The binder covered a patch of a 2'-5' RNA ligase from Bacteroidota made up mostly of loops, with a short stretch of helix and a few strand residues alongside.

Target sequence: MQHSRQQLTLFINEERGLFESIRVRYNPAQHALIAAHITLCREDELLLPKVVDNIRSLRLQPITVTLGPPARFADGRGLWLPGVGENTGFHELRTQLLNGVVAIPRHQHPHITLIHPRNGLCTTAIFDELKEYRFPTRLRFQQISLICQQGENAWELQEQFELSY

The starting binder was a nanobody, numbered here sequentially rather than by an antibody scheme: QVQLVESGGGLVQPGGSLRLSCAASGIDFSIASMGWYRQAPGKQRELVARSITSRVTLYADSVKGRFTISRDNDKSTVYLQMNSLKPEDTAVYYCNIEMGFDDGPEDFESWGQGTQVTVSS

The predicted pose of the binder on its target:
């Protein structure tokens, strides 16, 4: 039985063409499901009435995420841009959103997946090519997006919230 | 492999203070979450404090205002300053480090061996 699931995510707007050109070429299956993003809260962390209440009651500000160079996953299949340094703004945002939802939020490391190990393969040749790209090292986010997936279909946007204070 | 070594435990009178340290090797502290847990005899291990970043911290209600967690990323060390100690703070204190991705192969958690804190008159 397929179930719907919901997440909060930070969609990439700056340099979007760069990210999507890579993803369409090297991981088209994932590109068809969701645009480039940094996952903020996963489905098992969401109790939506409370999380939405937190979003609407708080004066949330834009955040910047600092990213390092491309790295392969330990299994050798995936490729990602990992967060580097503390990324305090990202973690403060998570703590604010999950207040009263989970007692002890798990640690979530911010990152952008370029080639997902589920449906892509980052060969050594691909990695050697992509490590020469100049990726942005800082990305600013002014919106969080509530998205929903039914079964294995593409993720659909349900609502967007401004980080404008 | 990440290794965690706690120190600073001991015997102290009620109202006293102790400072626990946990030194880590094999990981970049700036991207990891560090925590202190404790376990008293006959009880389950419970969170005391967690440093998600140097500035984002969580505390158990029972220790708020008395305990302070801090970290020094350059020394790969997390600290727990424990003030106004009570007999009910008696436990083995464990250091924990975690770095989580979407339950992928990069997920990581490790525990120290523990340091005894005893608060008695």
């Amino acid at each position: 039985m397929q179930h719907s699931r919901q997440q909060l995510t930070l969609f990439i707007n700056e340099e979007r063409g760069l990210f999507e050109s890579i993803r369409v070429r090297y991981n088209p299956a994932q590109h068809a499901l969701i645009a480039a993003h940094i996952t903020l809260c996963r489905e098992d962390e969401l109790l939506l009435p409370k999380v939405v209440d937190n979003i609407r009651s708080l004066r949330l500000q834009p955040i910047t995420v600092t990213l390092g160079p491309p790295a392969r996953f330990a299994d050798g299949r995936g490729l990602w841009l990992p967060g580097v340094g503390e990324n305090t703004g990202f973690h403060e945002l998570r703590t604010q959103l999950l207040n009263g939802v989970v007692a002890i939020p798990r640690h979530q490391h911010p990152h952008i997946t370029l080639i997902h190990p589920r449906n892509g393969l980052c060969t050594t040749a691909i990695f050697d090519e992509l490590k020469e790209y100049r990726f942005p090292t800082r990305l600013r986010f002014q919106q969080i997006s509530l998205i929903c997936q039914q079964g294995e279909n593409a993720w659909e946007l349900q609502e967007q919230f401004e980080l404008s204070y | 492999q990440v290794q965690l070594v706690e120190s600073g435990g001991g015997l102290v009178q009620p109202g006293g203070s102790l400072r626990l340290s946990c030194a880590a090797s094999g990981i970049d502290f700036s991207i990891a979450s560090m925590g202190w847990y404790r376990q008293a005899p006959g009880k389950q291990r419970e969170l005391v404090a967690r440093s998600i970043t140097s500035r984002v911290t969580l505390y158990a209600d029972s220790v708020k205002g008395r305990f302070t967690i801090s970290r020094d990323n350059d020394k790969s060390t997390v600290y727990l300053q424990m003030n106004s100690l009570k007999p009910e703070d008696t436990a083995v204190y464990y250091c924990n480090i975690e770095m989580g991705f979407d339950d992928g192969p990069e997920d990581f958690e490790s525990w120290g061996q523990g340091t005894q804190v005893t608060v008695s008159s």

At the outset, CDR2 lay against the target's E86, H91 and E92, CDR1 against its V84, G85, H107 and H109, and CDR3 ran along its H107–H109 toward F73 and W80. All structures and outcomes here were computed, and none has been checked by experiment.

## Trial 1: CDR3 positions 98, 100 and 102

Under E98→D, G100→A and D102→G, predicted binding was worse. The binder's D98 formed a salt bridge with target R106, and A100 kept backbone hydrogen bonds to target H107 and H109. However, G102 gave up the hydrogen bond to target Q108, and contacts with target G85 and W80 disappeared elsewhere. No single mutation could be blamed, and the starting design remained the incumbent, the best so far.

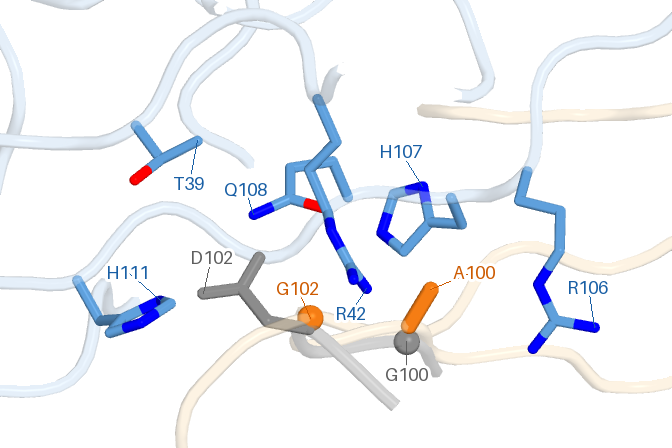
G100→A and D102→G near target R42, R106, H107 and Q108, with old side chains gray, new ones orange and target residues blue. Here and below, any dashes link polar atoms that lie close in one sampled model; the text counts only contacts that most of the models share.

## Trial 2: CDR3 position 102

With D102→S, predicted affinity improved over the incumbent. Like the aspartate, the serine hydrogen-bonded to target Q108, but it also settled against target R42 and made a backbone hydrogen bond to it. A small, neutral polar group may have fitted here more easily than a carboxylate, which is costly to strip of water. S102 was carried forward.

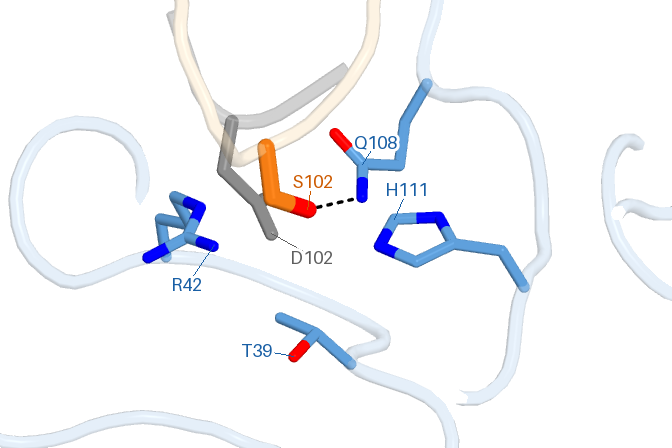
D102→S beside target T39, R42, Q108 and H111.

## Trial 3: CDR3 position 105

Applied to the incumbent, P105→L was roughly neutral for predicted binding. The proline had no persistent contact in that design, whereas the leucine reached the ring of target F73. Binder D103 also touched target H116, but the bond from binder S102 to target Q108 was lost. Gains and losses may have cancelled, and the proline stayed.

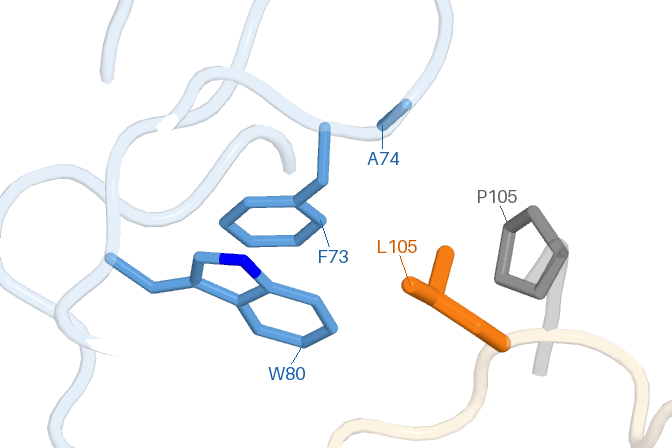
P105→L beside target F73, A74 and W80.

## Trial 4: CDR3 position 101

The F101→L variant had lower predicted affinity than the incumbent. The phenylalanine had rested against target W80 and H109, and the leucine touched those as well as target F73 and H111, so the contacts alone did not explain the decline. A flat ring may have suited these aromatic neighbours better than a branched chain. F101 was retained.

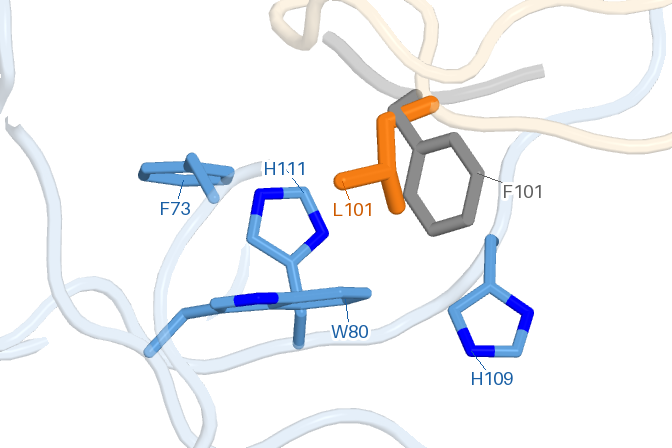
F101→L among target F73, W80, H109 and H111.

## Trial 5: CDR1 position 31

I31→Q is worth a look, because it greatly impaired predicted binding. The isoleucine had lain against target V84 and H109, with its backbone hydrogen-bonded to target H107. Glutamine kept only the H109 contact, and the bond from binder T53 to target T88 also went. A flexible, polar side chain was probably a poor substitute for a compact hydrophobic one, and I31 stayed.

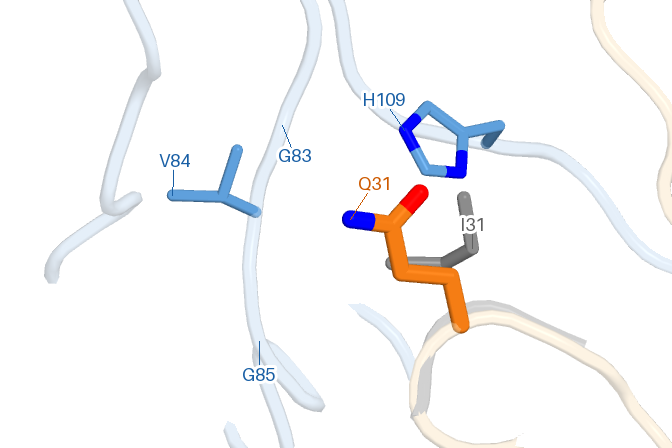
I31→Q beside target G83, V84, G85 and H109.

## Trial 6: CDR1 position 31

Under I31→L, modelled binding was far worse. The variant could not be placed reliably on the target, leaving no new contacts to read. Leucine is about as large and greasy as isoleucine, so the site by target V84 and H109 seemed to depend on shape too, perhaps on branching at the beta carbon. The incumbent stood.

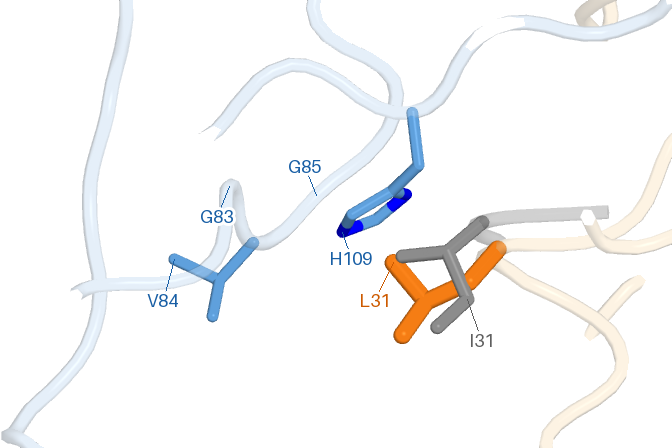
I31→L beside target G83, V84, G85 and H109.

## Trial 7: CDR2 position 54

With S54→P, predicted affinity declined steeply from the incumbent's, and no dependable complex emerged. The serine had held target E86 through both its backbone and its side chain. Proline has neither an amide hydrogen nor a hydroxyl to offer a carboxylate, and it restricts the backbone, which together probably explained the loss. S54 was kept.

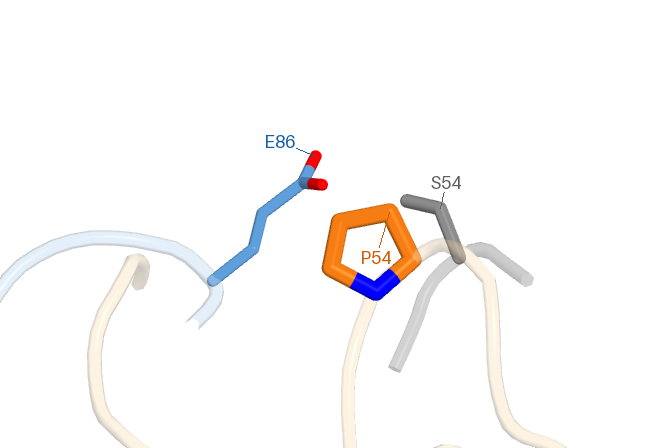
S54→P beside target E86.

## Trial 8: CDR3 position 106

Applied to the incumbent, E106→D favored binding in the prediction. The shorter acid kept the hydrogen bond to the backbone of target A74 and lay against target F73 instead of W80. Binder F101 gained a backbone hydrogen bond to target Q108, while binder S102 lost its bond to that residue. Binder D103 formed a salt bridge with target R106, though it also approached the like-charged target D44. The shorter link may have reseated the loop, and D106 was carried forward.

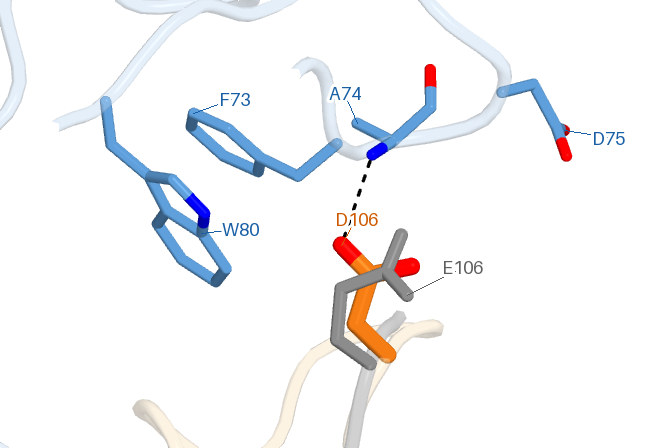
E106→D beside target F73, A74, D75 and W80.

## Trial 9: Positions 33, 53 and 106

The variant with S33→R, T53→I and D106→N had far lower predicted affinity, and its position on the target was uncertain. In CDR1, arginine may have crowded target H107, which the small serine had touched. In CDR2, isoleucine lacked the hydroxyl that had bonded to target T88, and in CDR3 asparagine removed a charge beside target F73 and A74. These effects could not be separated, and none of the mutations was kept.

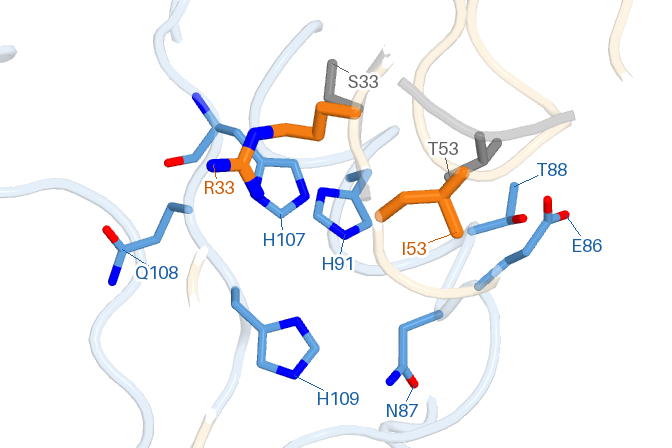
S33→R and T53→I laid onto the earlier design's pose, near target E86, T88, H91 and H107.

## Trial 10: Positions 30, 55 and 100

S30→L, R55→S and G100→Y deserve a look, because together they severely impaired predicted binding. No trustworthy pose was found. Binder S30 had sat against target G85, and R55 had only grazed target T88. Binder G100 had made backbone hydrogen bonds to target H107 and H109, a close approach that tyrosine might obstruct, although the combination left the cause open. The incumbent was unchanged.

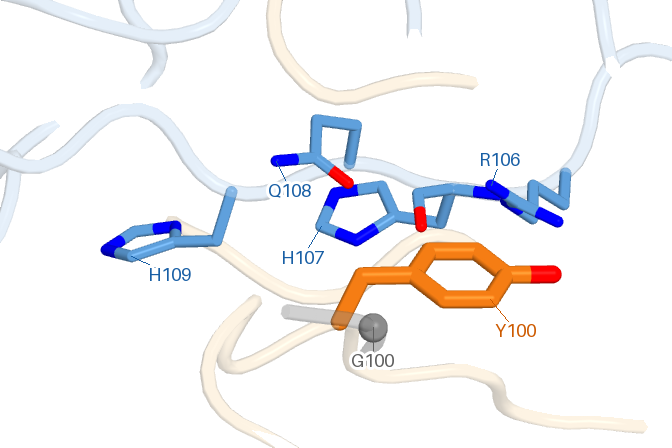
G100→Y laid onto the earlier design's pose, beside target R106, H107, Q108 and H109.

## Trial 11: CDR3 position 102

Under S102→D, which restored the original residue, predicted binding was much worse. The serine had by now only brushed target R42 and Q108, whereas the aspartate hydrogen-bonded to target T39 and H111. Meanwhile, the backbone bonds from binder G100 to target H107 and from binder F101 to target Q108 vanished, as did a salt bridge between framework R71 and target E86. The carboxylate may have found new partners at the price of displacing the binder. As in trial 2, serine was preferred, and it stayed.

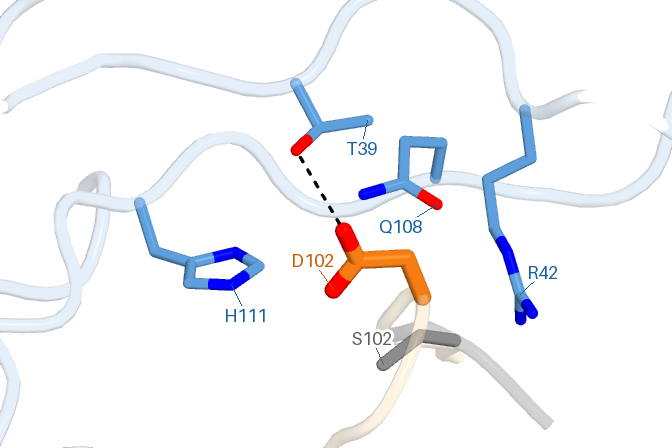
S102→D beside target T39, R42, Q108 and H111.

## Trial 12: Positions 52, 55 and 102

With I52→F, R55→N and S102→T, computed affinity fell far below the incumbent's, and the binding mode was unresolved. In CDR2, I52 had rested on target H91, where a phenyl ring may have been too bulky. Binder R55 and S102 had made only glancing contacts, but their replacements could not be cleared of blame. All three mutations were dropped.

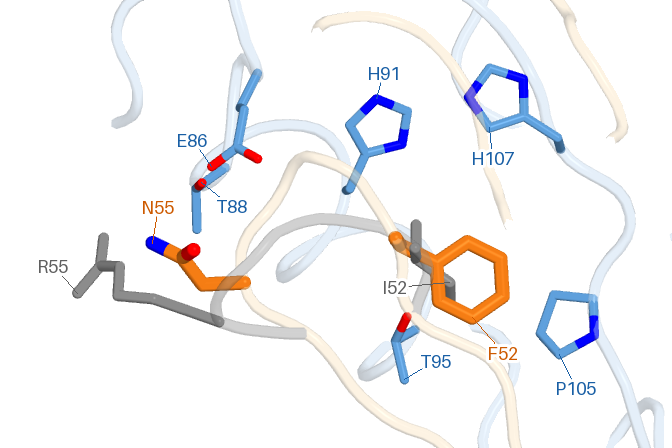
I52→F and R55→N laid onto the earlier design's pose, near target E86, T88, H91 and T95.

## Trial 13: Positions 31, 33 and 101

Applied together, I31→S, S33→R and F101→G strongly disfavored predicted binding, leaving no credible complex. They stripped away the hydrophobic side chains that flanked target H109 and also met target V84 and W80, while putting a long cation beside target H107. Other replacements at binder positions 31 and 101 had each hurt alone, so there were several plausible causes. The incumbent held.

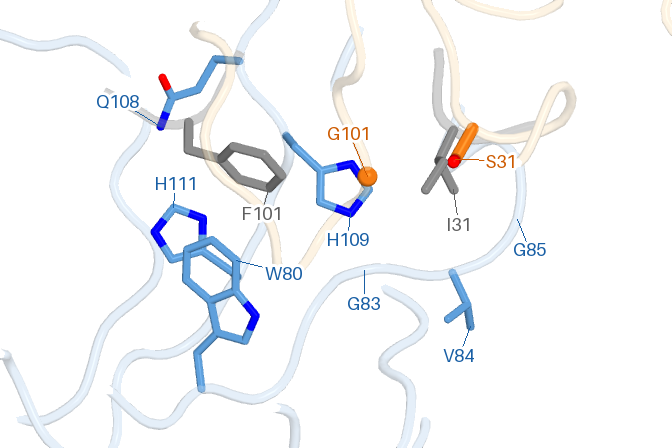
F101→G and I31→S laid onto the earlier design's pose, near target W80, V84, H109 and H111.

## Trial 14: CDR1 position 31

The I31→W variant had far lower predicted affinity and could not be positioned with confidence. The indole was probably too large for the space that isoleucine filled by target V84 and H109. With glutamine and leucine also disfavored, this pointed to a need for close shape matching. I31 remained.

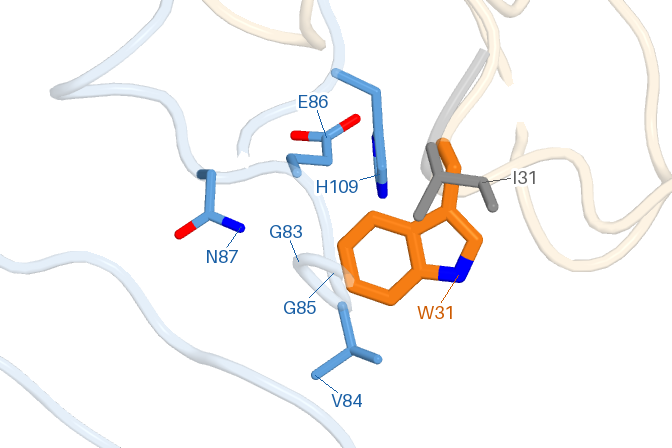
I31→W laid onto the earlier design's pose, beside target V84, G85, E86 and H109.

## Trial 15: CDR3 position 106

D106→S merits a look, because it impaired predicted binding. Serine kept neither the aspartate's contact with target F73 nor its hydrogen bond to target A74. Binder P105 now lay against target F73 and W80, but the bond from binder F101 to target Q108 and the salt bridge from binder D103 to target R106 were lost. The cost may have come from rearranging the loop as a whole. D106 stayed.

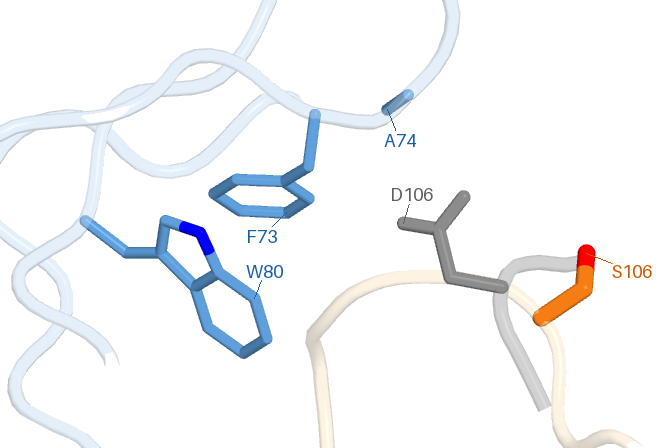
D106→S beside target F73, A74 and W80.

## Trial 16: CDR3 position 100

Under G100→D, predicted binding was far worse, with no reliable pose. Glycine had brought the binder's backbone close enough to bond with target H107 and H109, and there was probably little room for a side chain. That would also fit the declines with alanine and tyrosine, though both came with other mutations. G100 was retained.

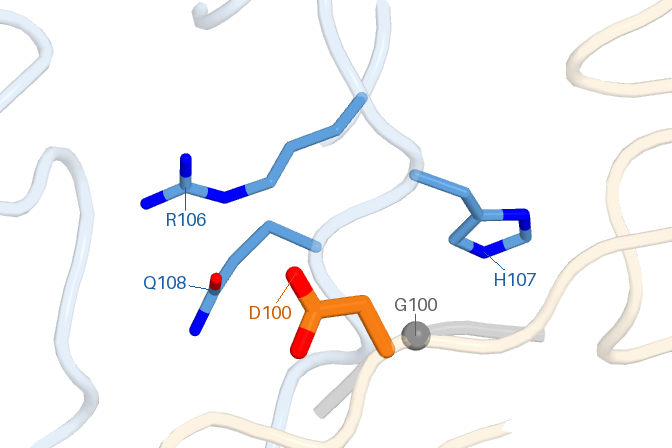
G100→D beside target R106, H107 and Q108.

## Trial 17: CDR2 position 58

With L58→V, predicted affinity declined from the incumbent's. Leucine had just reached target T95 and P105, while valine only skimmed target A103 and I104. The salt bridge from binder D103 to target R106 was also lost. The shorter side chain presumably left this largely nonpolar patch less well covered, and the mutation was not kept.

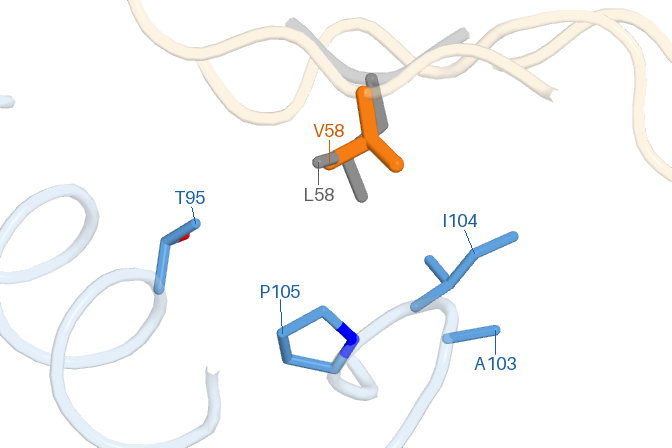
L58→V beside target T95, A103, I104 and P105.

## Trial 18: Positions 58, 99 and 106

Applied to the incumbent, L58→F, M99→R and D106→K favored predicted binding. The phenylalanine lay against target T95, I104 and P105, where leucine had made only light contact, and binder R50 also met target I104. R99, like the methionine, merely brushed target H107. K106 had no lasting contact, and binder P105 took over target F73.

Binder D103 moved away from the like-charged target D44, while binder I31 lost its contact with target V84 and binder F101 its bond to target Q108. Better filling by F58 would fit the valine result, but no variant isolated its contribution. All three mutations were carried forward.

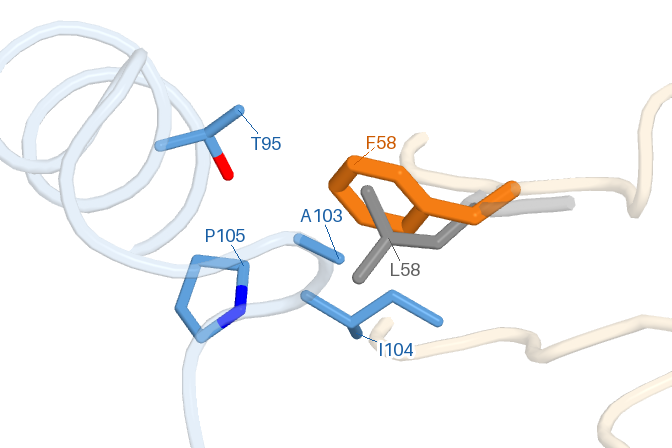
L58→F beside target T95, A103, I104 and P105.

## The resulting design

The best design overall was that of trial 18: QVQLVESGGGLVQPGGSLRLSCAASGIDFSIASMGWYRQAPGKQRELVARSITSRVTFYADSVKGRFTISRDNDKSTVYLQMNSLKPEDTAVYYCNIERGFSDGPKDFESWGQGTQVTVSS

It differed from the start by L58→F, M99→R, D102→S and E106→K. Its predicted binding was far better than the starting design's, and its interface was modelled with confidence.

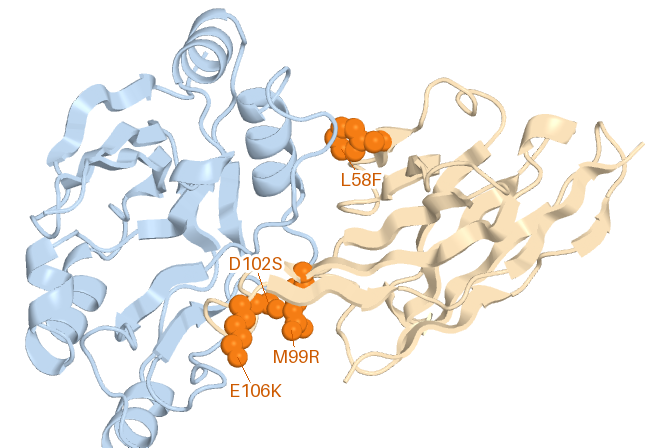
The whole final complex, with the target pale blue, the binder pale orange and the side chains that differ from the start as orange spheres.

## What the target wants

The predictions favored a close fit around target H107–H109, with isoleucine at binder position 31, glycine at 100 for backbone pairing and phenylalanine over leucine at 101, although that ring ended up against target R42. At binder position 102, they preferred a small, neutral serine to aspartate.

They also favored hydrogen-bond donors around target E86, supplied by binder S54 and framework R71 and N73, with binder I52 and T53 against target H91. The patch at target T95, I104 and P105 appeared to suit a large hydrophobic residue at binder position 58, though phenylalanine was tested only in combination. The far end of CDR3 was more permissive: position 105 accepted leucine, and at 106 aspartate outperformed glutamate and serine, yet lysine appeared in the best design, so an acid was not essential.

The predictions argued against reshaping binder position 31, putting proline at 54, shortening 58, or placing aspartate at 100 or 102. New contacts were often a poor bargain when established ones were lost elsewhere.